# A nanobody against the helix and strand of a SirA-like protein

The surface this nanobody covers is a helix and the neighbouring β-strand of a SirA-like protein from Bacillota. The strand offers backbone hydrogen bonds, with nonpolar side chains lying between it and the helix. Structures and binding effects here are computed rather than measured, and may be mistaken.

Target: MPNILDARGRSCPEPVIITENAIKSNPNSSLKVLVDSYAAVENITRFVTKKGYNVNIEENNHEFTLNIKK

Starting nanobody: QVQLVESGGGLVQAGGSLKVSCAASGRTSFFLLMAWFRQAPGKEREFVSGIDIFGDTNYADSVKGRFTISRDNTKNTVSLQMDSLKPEDTAVYYCAASSNYGSNINWASVNYYWGQGTQVTVSS

In silico complex, binder last:
Amino acid sequence: MPNILDARGRSCPEPVIITENAIKSNPNSSLKVLVDSYAAVENITRFVTKKGYNVNIEENNHEFTLNIKK
Amino acid sequence: QVQLVESGGGLVQAGGSLKVSCAASGRTSFFLLMAWFRQAPGKEREFVSGIDIFGDTNYADSVKGRFTISRDNTKNTVSLQMDSLKPEDTAVYYCAASSNYGSNINWASVNYYWGQGTQVTVSS
Repeated sequence: MPNILDARGRSCPEPVIITENAIKSNPNSSLKVLVDSYAAVENITRFVTKKGYNVNIEENNHEFTLNIKK
Repeated sequence: QVQLVESGGGLVQAGGSLKVSCAASGRTSFFLLMAWFRQAPGKEREFVSGIDIFGDTNYADSVKGRFTISRDNTKNTVSLQMDSLKPEDTAVYYCAASSNYGSNINWASVNYYWGQGTQVTVSS
């Protein structure tokens, strides 16, 4: 089961920092990150794909789940 | 359920311009990649243009400098502005979208959701 991080309600750059710290702690694990802004989606996706991760996104009622894995 | 609905196709004279647009119905998925493909009679479907969530674009060589892709992330829509149209551009234009993003994009081989298509006809 992947780790789930709730970054909803957080402003830039906090969602990326939370994601970076989780990746550093478990670099080969799958990760789910919950966000509620398009800016967070863009910034996290950019960050993790530069690190070689793939992203799948789910949207529900203006909230987003980023599924991140190698 | 995701449905992609194209609009804006039609008949235009060579040298003219046309804009096609695509919107996701139901808003059940957010897309990281959006693209346009086209299929002329008797030919295979071919990649025309793609745009990712960051606004980075890719174009087939045959349309570079004439076509411009754009997207609106808040409305989950993509558009293709087609200028300097040629009879060779006559085709059904398909909207395509994906919720997956990888570090290396091969636009032709992405597993897309597909629209129904809109006819673009360029008369000489």

Numbering is sequential along each chain, not by an antibody scheme. Initially, CDR2 rests on the target helix (Y38 to T49), CDR1 reaches across to the strand (N54 to E59), and CDR3 runs along that strand. All substitutions are in the binder.

## 1. I53L and S99R

Binder I53 packs against target E42, while S99 touches target I57 and pairs with its backbone. Together, the substitutions probably leave the binder holding the target more tightly, and this becomes the running best. L53 also reaches target T45, and R99 keeps serine's contacts. Better helix coverage may explain the gain, though neither change is tested alone.

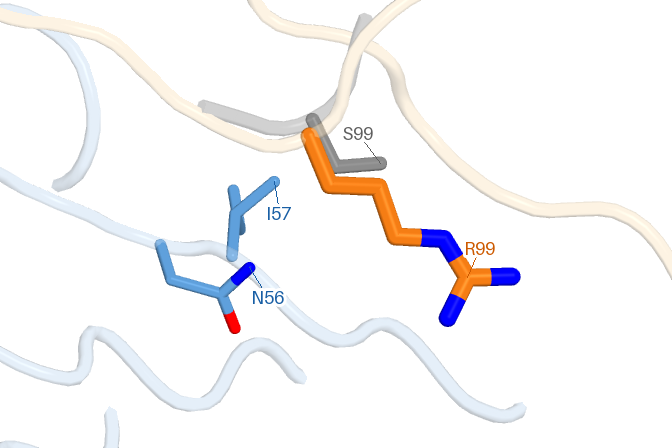
S99R beside target N56 and I57, with the old side chain gray, the new one orange and target residues blue. Dashes in these pictures mark polar contacts in a single prediction; a bond that most other predictions lack is treated as absent in the text.

## 2. L32I

In CDR1, L32 packs against target V55 and I57. The thing to know about L32I is that it greatly weakens the predicted interaction. I32 loses V55, and binder R99 stops packing on I57, despite new contacts elsewhere. Branching closer to the backbone seems to fit this nonpolar patch poorly.

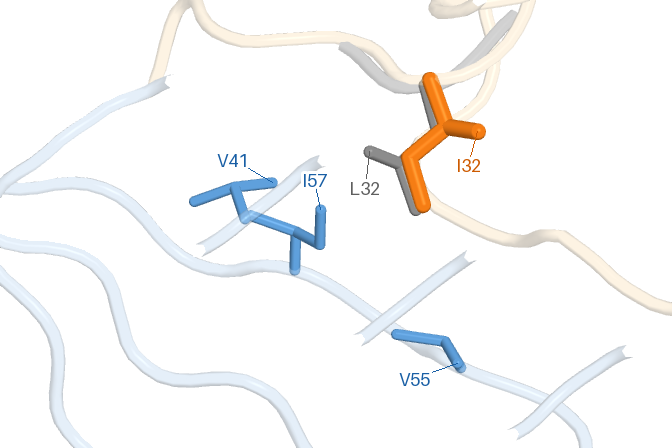
L32I with target V41, V55 and I57.

## 3. F30H

Binder F30 sits among target Y38, I57, E59 and F64. With histidine here, modelled binding appears greatly diminished. H30 loses I57 and the pose shifts, moving binder R99's backbone pairing from target I57 to E59. The smaller, polar ring probably fills this largely hydrophobic site badly.

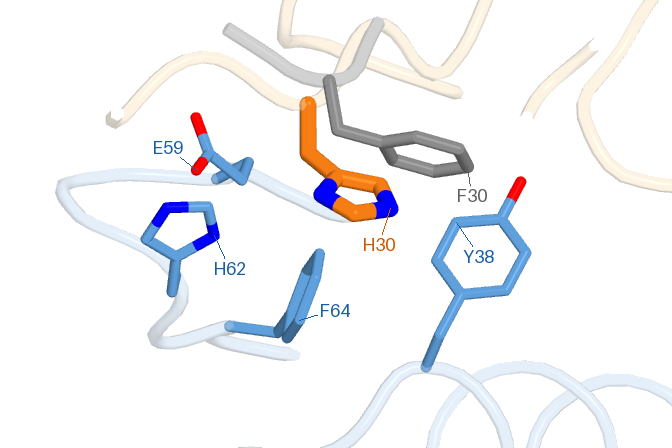
F30H near target Y38, E59, H62 and F64, with the old binder laid onto the new pose.

## 4. T28N

Binder T28 only grazes target E59. T28N is predicted to enhance affinity and joins the running best. N28 hydrogen-bonds to the E59 backbone through both its main chain and its side chain, which likely secures CDR1 to the strand.

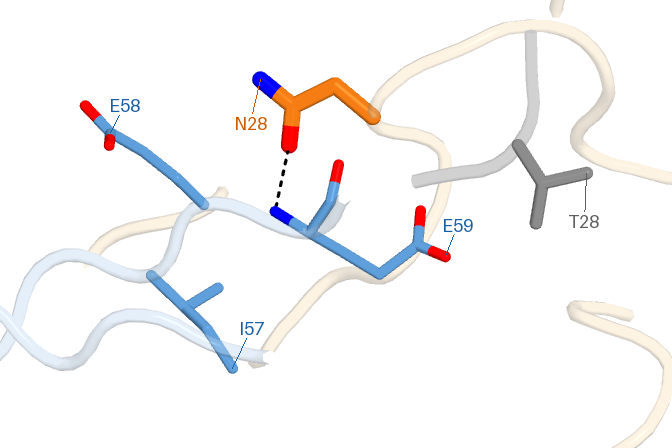
T28N beside target I57, E58 and E59, with the old binder laid onto the new pose.

## 5. R27Y and N28D

Binder R27 brushes target N60, and N28 bonds to E59. This pair probably leaves binding far weaker. The complex cannot be placed reliably, so its contacts are unknown. Removing a positive charge and adding a negative one beside target E58 and E59 could be responsible.

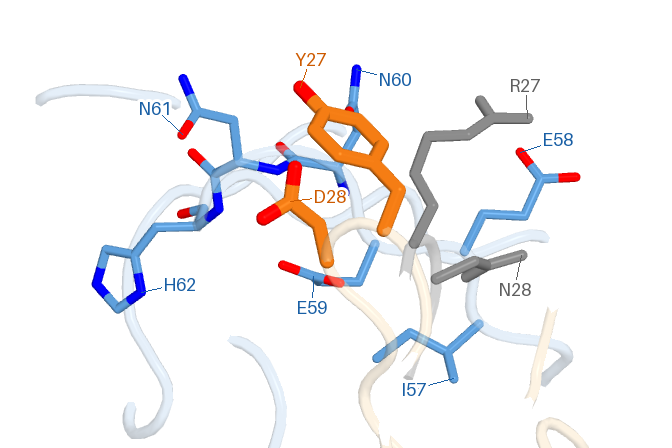
R27Y and N28D near target E58, E59 and N60, with the variant laid onto the earlier pose.

## 6. S103P and N104R

In CDR3, S103 grazes target T49 and N104 has no lasting contact. The pair strengthens the computed interaction, and both are carried forward. P103 packs against target G52 and Y53, in the loop after the helix, and binder N28 gains contact with E58. Proline may steady CDR3, although R104, still without a stable partner, could contribute through charge.

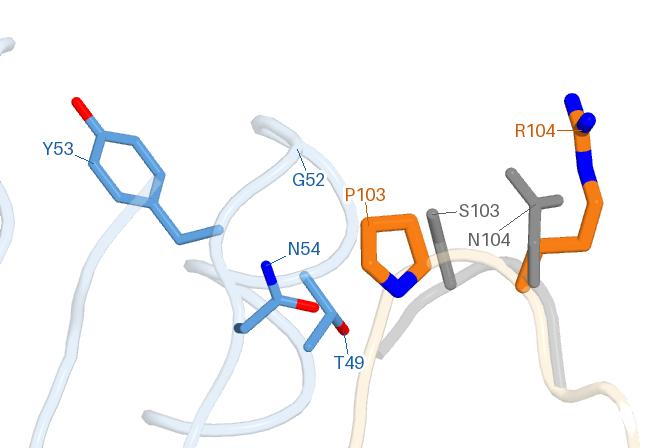
S103P and N104R near target T49, G52, Y53 and N54.

## 7. L32H and N100D

Binder L32 covers target V55 and I57, while N100 hydrogen-bonds to N56. With both substitutions, predicted binding appears sharply diminished. D100 keeps the bond, but H32 trades V55 for T45, which binder L53 no longer touches. Losing V55 echoes L32I, though the added negative charge may also cost something.

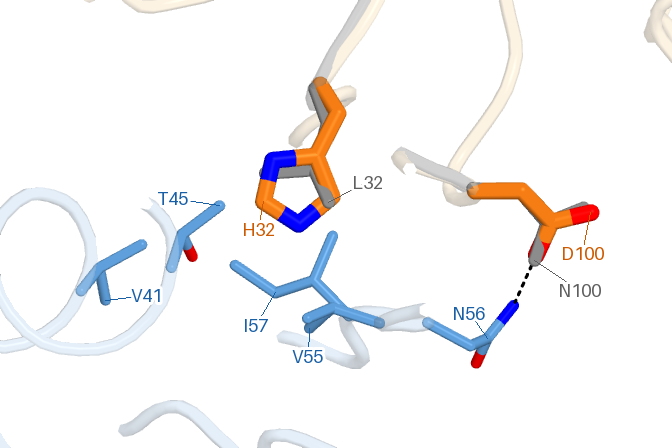
L32H and N100D with target T45, V55, N56 and I57.

## 8. Y101H

Binder Y101 packs against target T45 and T49 and pairs with the V55 backbone. Y101H is roughly affinity-neutral in the model, so tyrosine stays. H101 loses T49 but keeps T45 and the backbone bond, which may be what matters here. Other contacts reshuffle, including the loss of binder N73's hydrogen bond to target Y38.

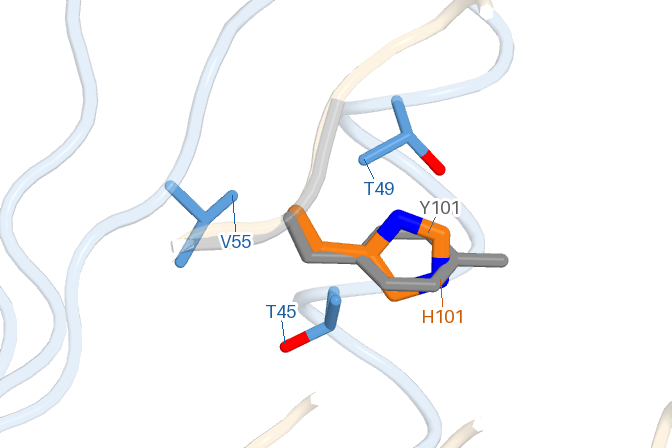
Y101H with target T45, T49 and V55.

## 9. N28Y and P103I

Binder N28 touches target E58 and bonds to the E59 backbone, while P103 rests on G52 and Y53. The variant probably binds much less tightly. Y28 packs on E59 and pairs with its backbone, but lacks the side-chain bond, and I103 touches T49 instead of the loop. Either loss could account for the drop.

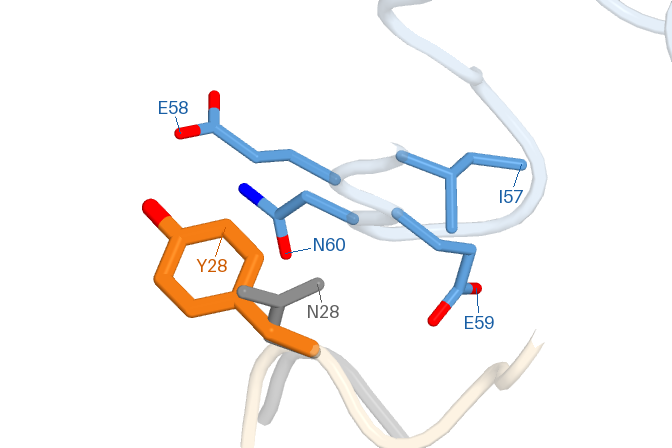
N28Y beside target I57, E58, E59 and N60.

## 10. N28K and F30I

Binder N28 holds target E58 and E59, and F30 contacts Y38, I57, E59 and F64. These substitutions weaken the predicted interaction. K28 only skims E59, I30 loses it, and binder S29's bond to it disappears. A nearby positive charge apparently does not make up for that loosened grip.

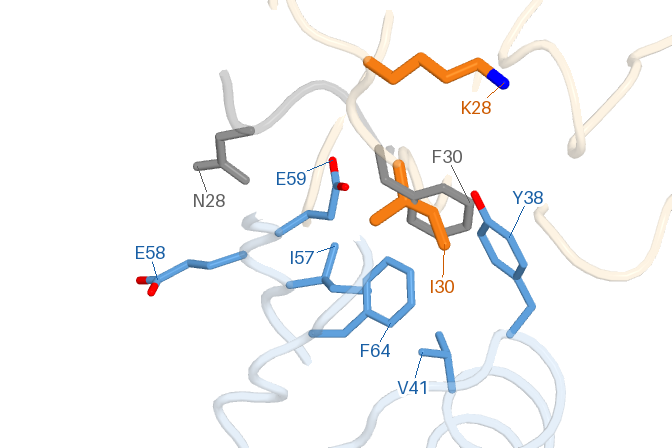
N28K and F30I with target Y38, I57, E58, E59 and F64.

## 11. N28T and N100S

Binder N28 and N100 hydrogen-bond to target E59 and N56, respectively. With threonine and serine in their places, computed binding appears diminished. S100 still bonds to N56, whereas T28 merely packs against E59. The reversion at 28 is the likelier cause, since it undoes an earlier gain.

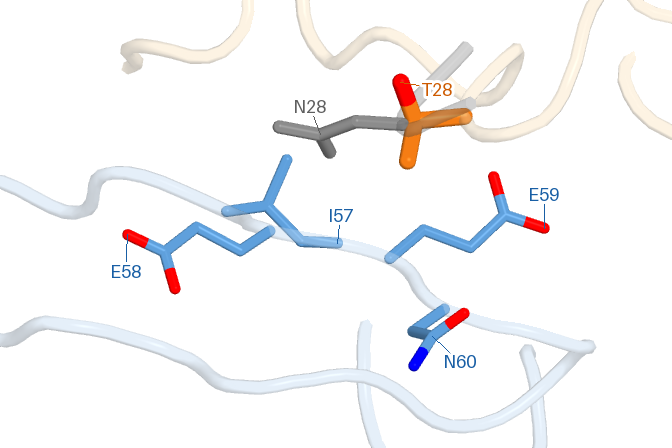
N28T beside target I57, E58, E59 and N60.

## 12. F54Y and P103V

Binder F54 lies across target E42, T45 and R46, and P103 meets G52 and Y53. The pair is predicted to reduce affinity greatly. Y54 keeps its packing and adds a bond to the R46 backbone, but V103 loses target Y53, and binder S29, N73 and R99 each lose a contact. The extra bond seems not to compensate, though the two effects cannot be separated.

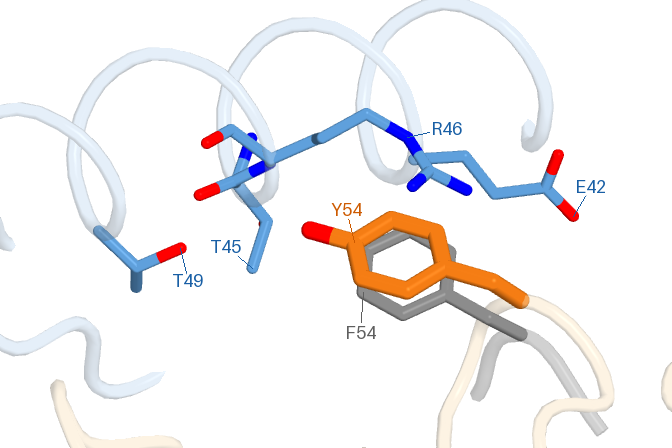
F54Y with target E42, T45, R46 and T49.

## 13. G102Y

Binder G102 lightly touches target T49, Y53 and N54. G102Y probably leaves binding about as tight, and glycine is retained. Y102 only skims T49 and N54, suggesting room for a ring but little for it to grip. Binder S29's bond to target E59 goes with no evident penalty.

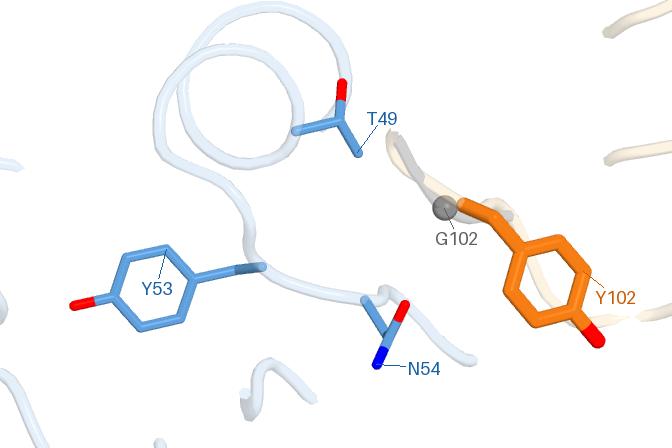
G102Y near target T49, Y53 and N54.

## 14. F30W and L53W

Binder F30 contacts target Y38, I57, E59 and F64, while L53 covers E42 and T45. Two tryptophans greatly weaken the modelled interaction. W30 gains a hydrogen bond to E59 but loses I57, as histidine did, and W53 leaves T45 for Y38 and V41. Both rings now press on Y38, so crowding is plausible.

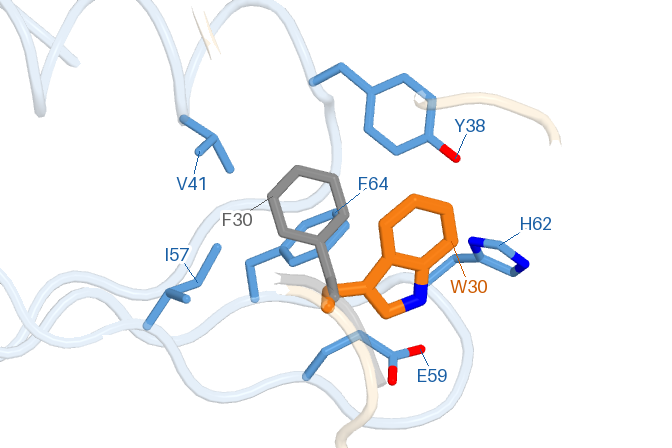
F30W with target Y38, I57, E59 and F64.

## 15. F54K

Binder F54 spans target E42, T45 and R46. With lysine here, predicted binding appears diminished. K54 keeps E42 and R46 without forming a salt bridge, and both it and binder L53 lose T45. A flat ring probably covers this helix face better than a flexible, charged chain.

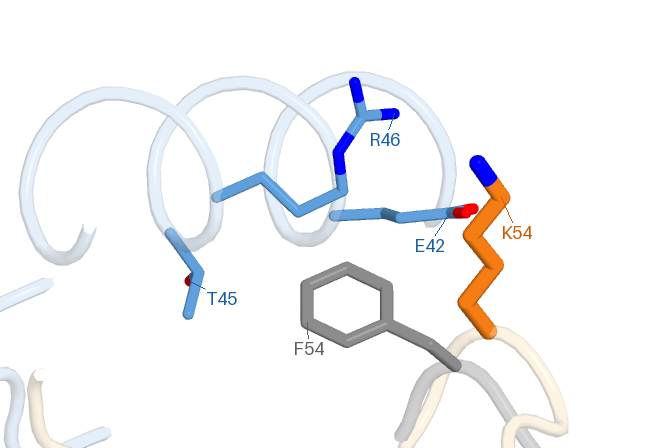
F54K with target E42, T45 and R46.

## 16. R99S and P103A

Binder R99 packs and pairs with target I57, and P103 lies on G52 and Y53. This variant is expected to reduce affinity. S99 keeps the I57 contacts, while A103 only brushes T49 and N54. The lost loop packing is the visible explanation, but arginine's charge may matter too.

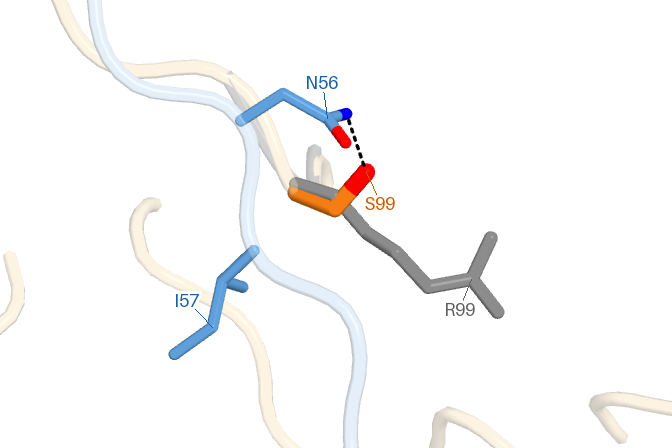
R99S beside target N56 and I57.

## 17. N28G and L32I

Binder N28 engages target E58 and E59, and L32 covers V55 and I57. Together, the substitutions probably leave binding far weaker. G28 scarcely reaches E59, and I32 again misses V55. L32I was very costly alone, so glycine's share is unclear.

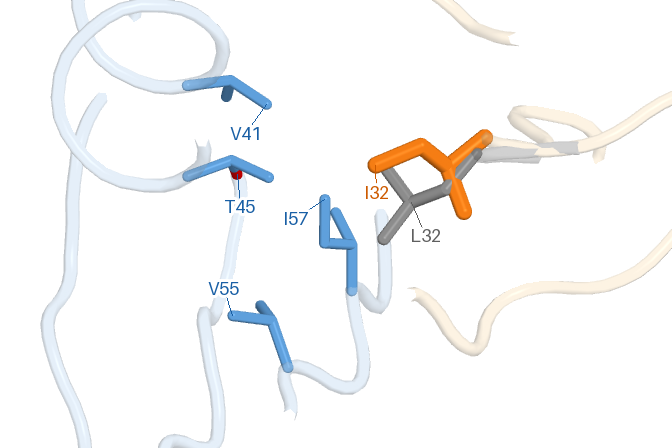
L32I with target V41, T45, V55 and I57.

## 18. R99L and Y101F

Binder R99 and Y101 pair with the target backbone at I57 and V55, and Y101 also covers T45 and T49. The substitutions greatly weaken the predicted interaction, and no dependable pose emerges. Contacts therefore cannot explain the result, and neither substitution can be singled out.

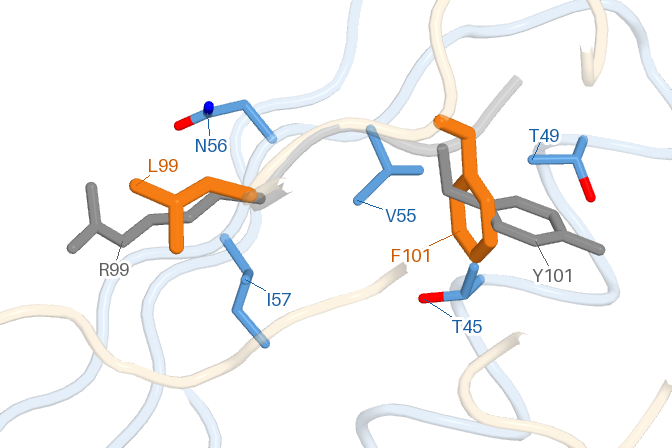
R99L and Y101F near target T45, T49, V55 and I57, with the variant laid onto the earlier pose.

## What this target wants from a binder

The best design is variant 6, carrying T28N, I53L, S99R, S103P and N104R. Its interface is confidently modelled, and it is predicted to bind far better than the starting nanobody.

Final nanobody: QVQLVESGGGLVQAGGSLKVSCAASGRNSFFLLMAWFRQAPGKEREFVSGIDLFGDTNYADSVKGRFTISRDNTKNTVSLQMDSLKPEDTAVYYCAASRNYGPRINWASVNYYWGQGTQVTVSS

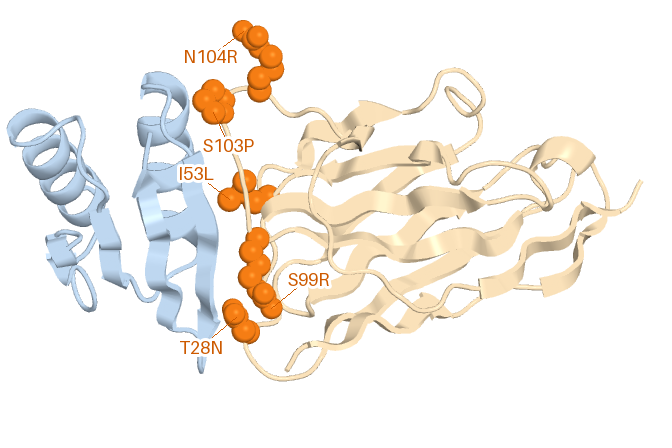
The final complex, with the target pale blue, the binder pale orange and side chains that differ from the start as orange spheres.

The predictions favor a closely fitted hydrophobic core: phenylalanine at binder 30 among target Y38, I57 and F64, leucine at 32 reaching both V55 and I57, and phenylalanine at 54 across the helix. Along the strand, they favor asparagine at 28 bonding to the E59 backbone, with binder 99 and 101 pairing to target I57 and V55 and a polar residue at 100 meeting N56. L53, R99, P103 and R104 are favored too, though each arrived with a partner. Binder 101 tolerates histidine and 102 tolerates tyrosine.

The predictions argue against isoleucine at 32, histidine at 30 and lysine at 54. From paired changes only, they also caution against replacing N28 or P103, adding acidic residues along the strand, and putting tryptophans at both 30 and 53.